Designing a minibinder against an AsnC family transcriptional regulator

The target is an AsnC family transcriptional regulator from the Terrabacteria group. The starting design is a 65-residue minibinder with a long helix followed by strands, and the model finds no reliable placement for it on the target. All structures and binding effects here are computed, not measured, and may be mistaken.

Target sequence: MDAIDRKIVSLLRDNGRLSQETLAQRVHLSRPAVHERVKRLEEQGILRGYQALVDWEALGLPITAFIWVRTSGTQCHEVGQLLMRLGNQESIVEECHRVTGEWCMLLKVRVALPLALQALIDRIRAVPDVQATMTTLALSTLNARVSGDEEVLG

Starting design: SSSSSNSRRRRLIMEFLAEYYAALKKLAEDSDIDASLSWYEDEDGNYVFILTVDGVTKTFVVKKR

1. R10→M/R11→Y/S38→A gives a poorer predicted binder than the start. Two helix residues lose their positive charge and a strand residue loses its hydroxyl. Neither design has a settled position, so contacts cannot explain the difference.

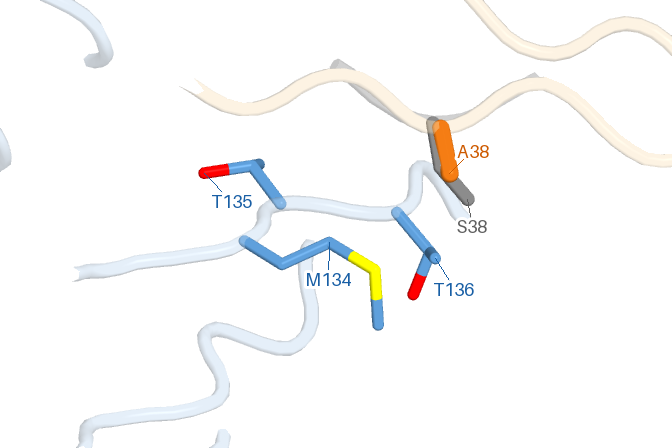
S38→A near target M134, T135 and T136, with the old side chain gray, the new one orange and the target's residues blue. These views use one predicted model apiece and draw its polar contacts as dashes; some don't hold up in repeat predictions, and the text doesn't count them.

2. Y21→R/S38→R is predicted to weaken binding. Long, charged side chains replace a helix aromatic and a small strand residue, and the binder's placement stays uncertain.

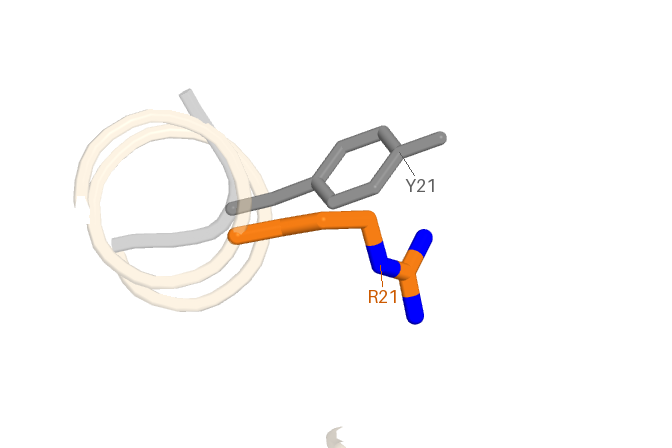
Y21→R, with the old binder laid onto the new pose and no target residue close enough to draw.

3. With R10→N/M14→F/S38→Q, predicted binding is weaker. The helix loses a charge and trades a flexible side chain for a rigid ring, while strand position 38 grows longer. No dependable interface emerges to show which change matters.

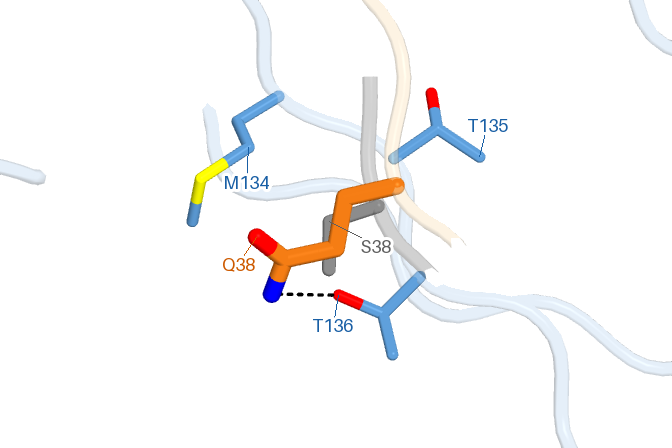
S38→Q beside target M134, T135 and T136.

4. Y21→N/L37→Y/E41→F comes out behind in the prediction. It removes a ring from the helix and adds two to the first strand, still without a clear position on the target.

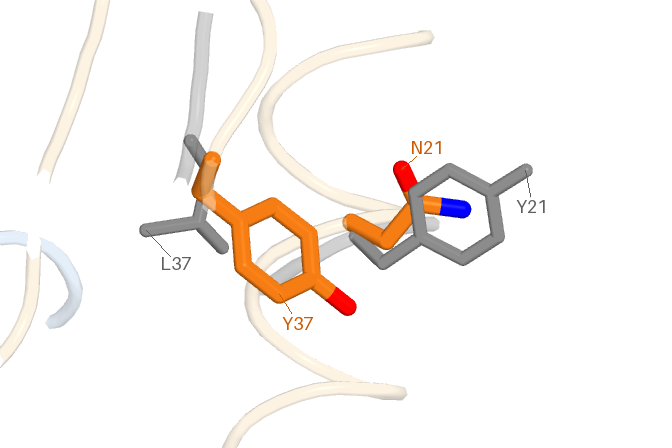
Y21→N and L37→Y, with the old binder laid onto the new pose and no target residue within drawing range.

5. L24→V makes the design less likely to bind, by the model. Valine is shorter than leucine and less suited to a helix. Either could matter, but there are no trustworthy contacts to check.

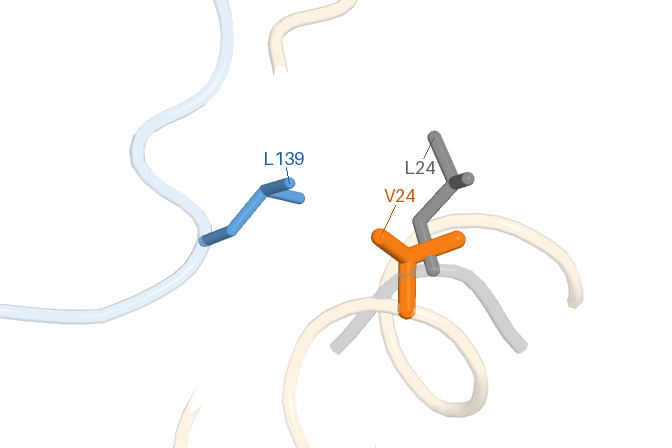
L24→V near target L139.

6. W39→I yields a poorer predicted binder. Isoleucine suits a strand but offers much less surface than tryptophan. With neither design reliably placed, that explanation remains a guess.

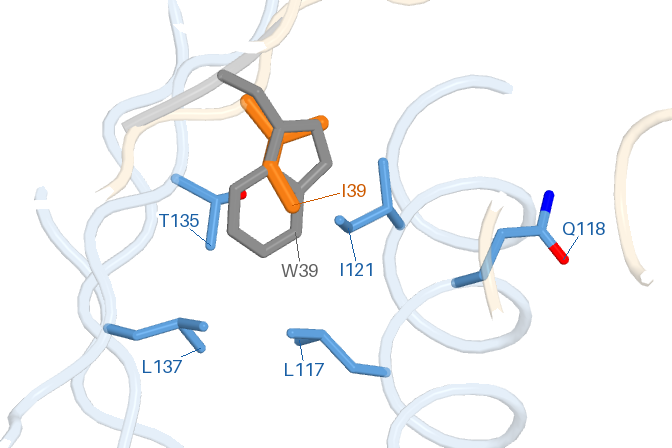
W39→I with target L117, Q118, I121, T135 and L137.

7. A18→G is predicted to strengthen binding and becomes the running best. The binder now has a defined position, with G18 in the helix just grazing target P114. Binder R10 forms a salt bridge with target D122, and binder W39 pairs its backbone with target T135. Glycine usually destabilizes a helix, but losing the methyl group may let this one approach the target more closely.

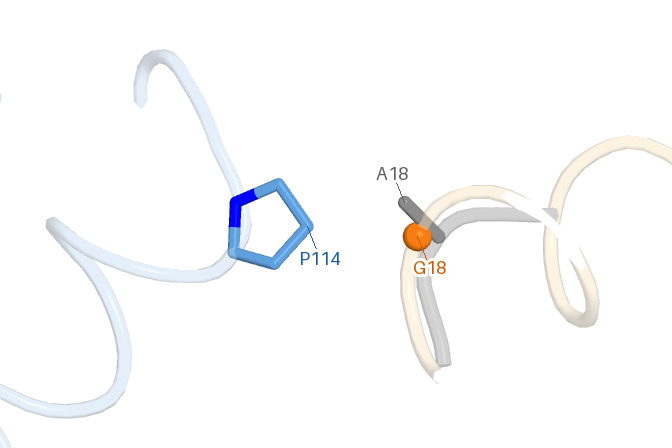
A18→G beside target P114.

8. R10→L/G18→A/A35→V comes out behind the running best in the prediction, and the placement becomes uncertain again. Leucine cannot keep the salt bridge to target D122, and valine adds bulk where strand residue A35 brushed target L139. Restoring A18 could be enough to explain the loss, although this variant does not separate the changes.

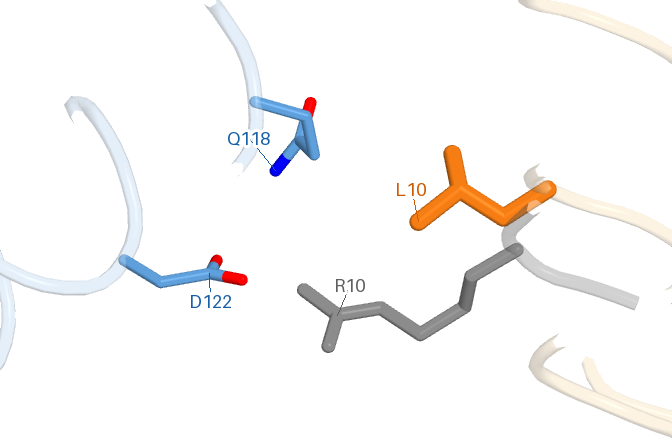
R10→L with target Q118 and D122.

9. With A28→V, predicted binding is weaker. This helix position goes from grazing target L139 to resting against it, but binder Y21 loses contact with target A138, and binder L37 with target L137. The local hydrophobic gain may come at the expense of the neighboring fit.

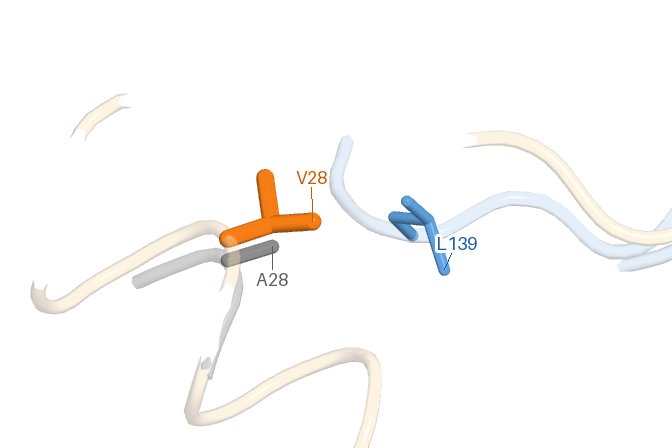
A28→V beside target L139.

10. R10→K/W39→Y/E41→Q is a better predicted binder, and all three changes carry forward. K10 keeps the salt bridge to target D122 and adds packing against L115 and Q118. Y39 gives up tryptophan's contacts with target L117 and L137, but keeps I121 and the backbone pairing with T135, and gains a hydrogen bond to Q118. E41 had placed a negative charge near target D122, whereas neutral Q41 hydrogen-bonds to Q118 and R125. Elsewhere, binder L17 gains contact with target L137, and binder Y47 loses its hydrogen bond to Q118. Relief of repulsion and better polar pairing plausibly contribute, though no single change can be credited.

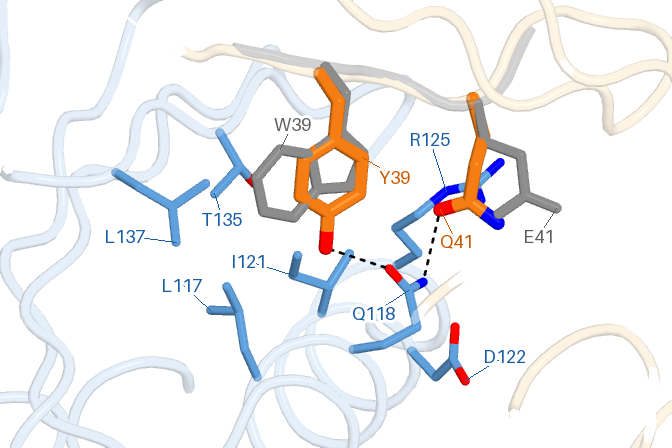
W39→Y and E41→Q among target L117, Q118, I121, D122, R125, T135 and L137.

11. E29→K leaves predicted binding about the same and is not kept. Neither side chain at this helix position touches the target consistently, which fits the lack of response to a charge reversal.

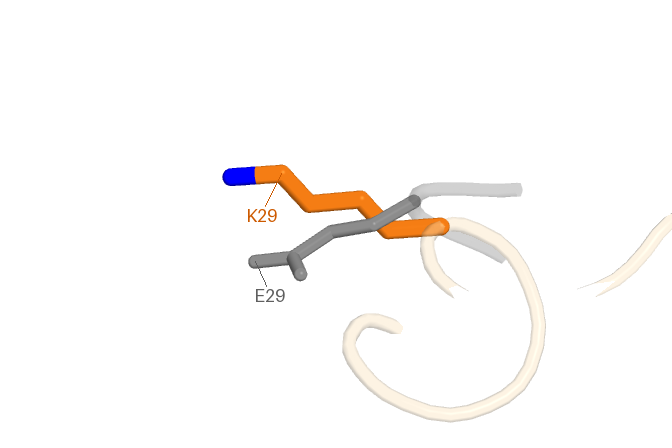
E29→K, with no target residue near enough to show.

12. L17→F/S38→F/Q41→E is far less likely to bind, by the model, and no longer has a reliable placement. Bulky rings replace L17, which lay against target L137, and S38, which hydrogen-bonded to target T136. Position 41 regains the negative charge that previously sat near target D122. Crowding, a lost hydrogen bond and repulsion are all possible causes.

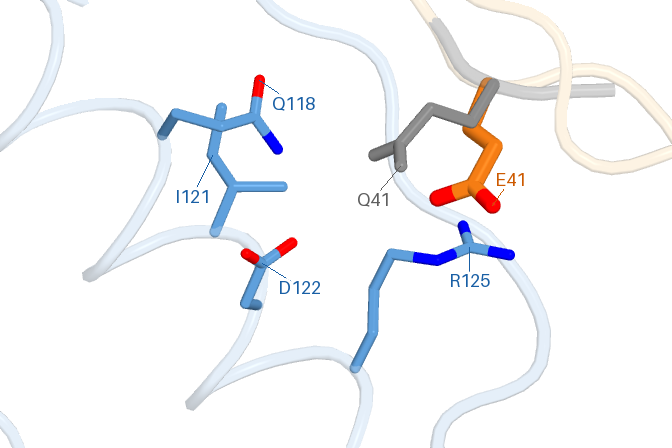
Q41→E with target Q118, I121, D122 and R125.

13. Y39→N is predicted to weaken binding greatly. The model can no longer place the binder with confidence. Asparagine can form hydrogen bonds, but lacks tyrosine's reach toward target Q118 and its broad surface against I121 and T135. Together with the earlier isoleucine variant, this suggests that position 39 needs a large aromatic side chain.

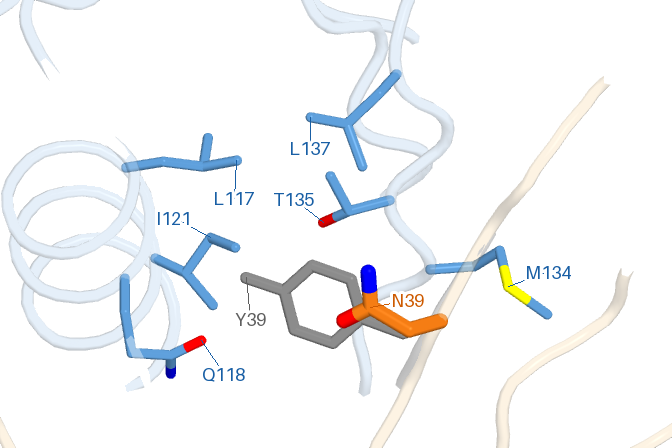
Y39→N laid onto the earlier design's pose, with target L117, Q118, I121, M134, T135 and L137.

14. L12→A/E29→K/I33→K comes out ahead in the prediction and becomes the running best. None of these positions, two in the helix and one in a loop, holds a steady target contact before or after, so the interface does not explain the gain. E29→K made little difference alone, which points to the removal of hydrophobic side chains at 12 or 33, or to the combination.

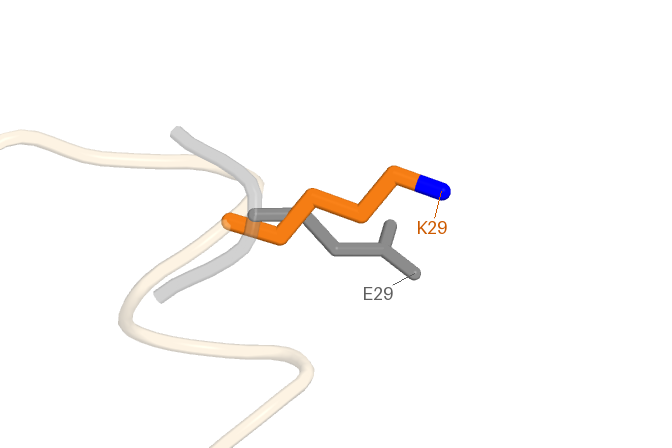
E29→K, with no target residue in range to be drawn.

15. S2→N/L24→A gives a much poorer predicted binder. Position 2 makes no lasting target contact, and position 24 only brushes target L139 with either side chain. The disturbance lies elsewhere: binder K10 loses its salt bridge to target D122, while binder M14 and Q41 lose their packing and hydrogen bond, respectively, with Q118. New contacts from binder I13 and Y47 to target Q118, and from binder L17 to P114, evidently do not compensate.

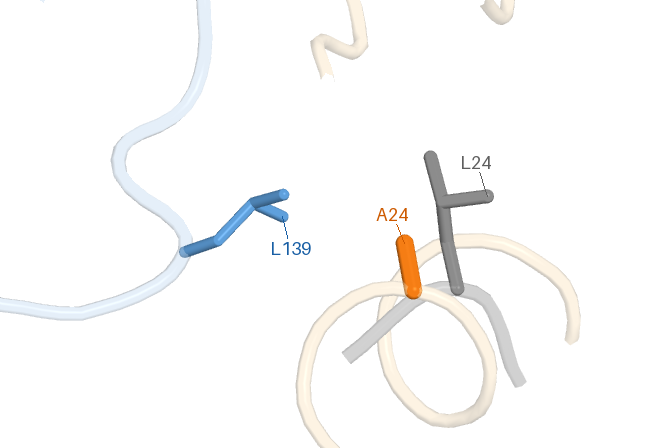
L24→A near target L139.

16. With L24→A alone, predicted binding is again far weaker, so this change suffices without S2→N. The light touch on target L139 persists, but binder K10 loses target L115 and D122, and binder M14 loses Q118. Instead, binder I13 meets target Q118, and binder L17 meets P114 and L117. The helix appears to shift, suggesting that L24 helps hold it in position, a job that the smaller valine may also have done poorly.

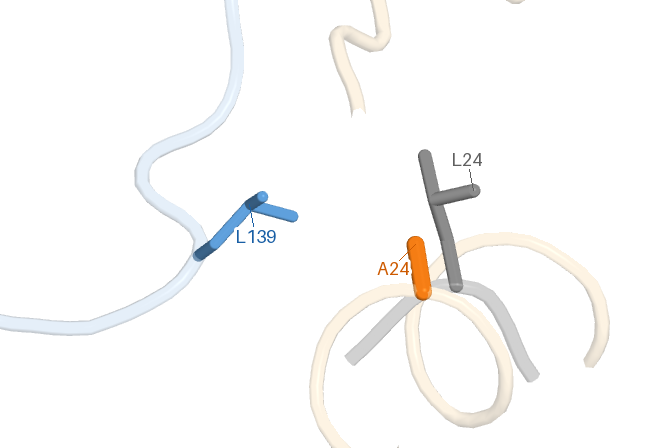
L24→A shown with target L139.

17. I13→A/A28→V is more likely to bind, by the model, and both changes are kept. Helix position 13 has no persistent target contact either way. V28 lies against target L139, as A28 now did, while binder Y21 loses its packing and hydrogen bond to target A138. A28→V lowered predicted binding in variant 9, so the gain may come from I13→A or from the altered surroundings, in which binder L37 now keeps its contact with target L137. The contacts do not settle the question.

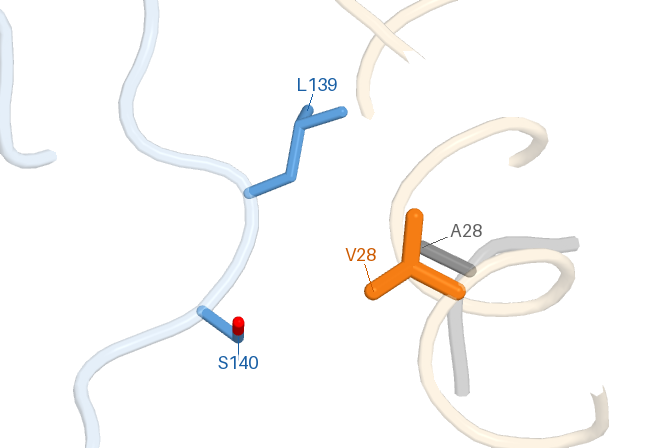
A28→V beside target L139 and S140.

Variant 17 is the overall best, a far better predicted binder than the start, with a confidently modelled interface. It carries R10→K/L12→A/I13→A/A18→G/A28→V/E29→K/I33→K/W39→Y/E41→Q.

Final design: SSSSSNSRRKRAAMEFLGEYYAALKKLVKDSDKDASLSYYQDEDGNYVFILTVDGVTKTFVVKKR

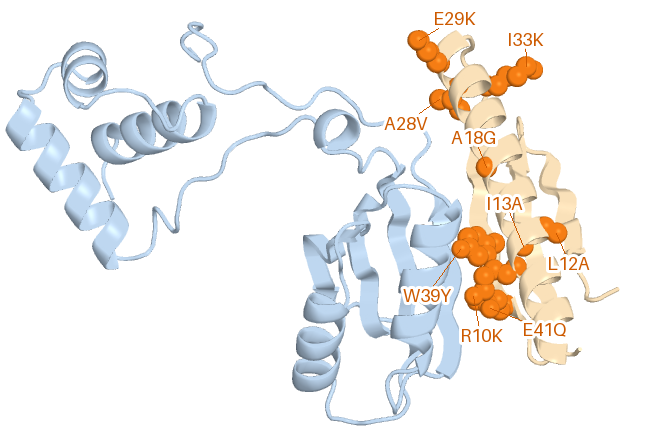
The final complex, with the target pale blue, the binder pale orange and the side chains that differ from the start as orange spheres.

The predictions favor a binder that pairs a strand with the target's strand and lays a helix alongside. Binder L37 and Y39 make backbone hydrogen bonds to target L137 and T135. Between them, small, polar S38 hydrogen-bonds to target T136, and just beyond, binder Y40 covers M134. Position 39 is best served by an aromatic, with tyrosine both packing against target I121 and hydrogen-bonding to Q118. Neutral, polar Q41 suits target Q118 and R125, and binder Y47 also rests on Q118.

Along the helix, the model favors a positive charge at 10 for target D122, and glycine at 18, near P114. Binder M14 covers target P114, L115 and Q118, while binder L17, Y21, L24, K25 and V28 supply nonpolar surface to the patch formed by target I63, L137 and L139. The predictions argue against shrinking L24 or replacing the ring at 39 with a smaller side chain. Less certainly, since these changes came in groups, they also argue against an acid at 41, loss of the charge at 10, and bulky residues at 17 and 38.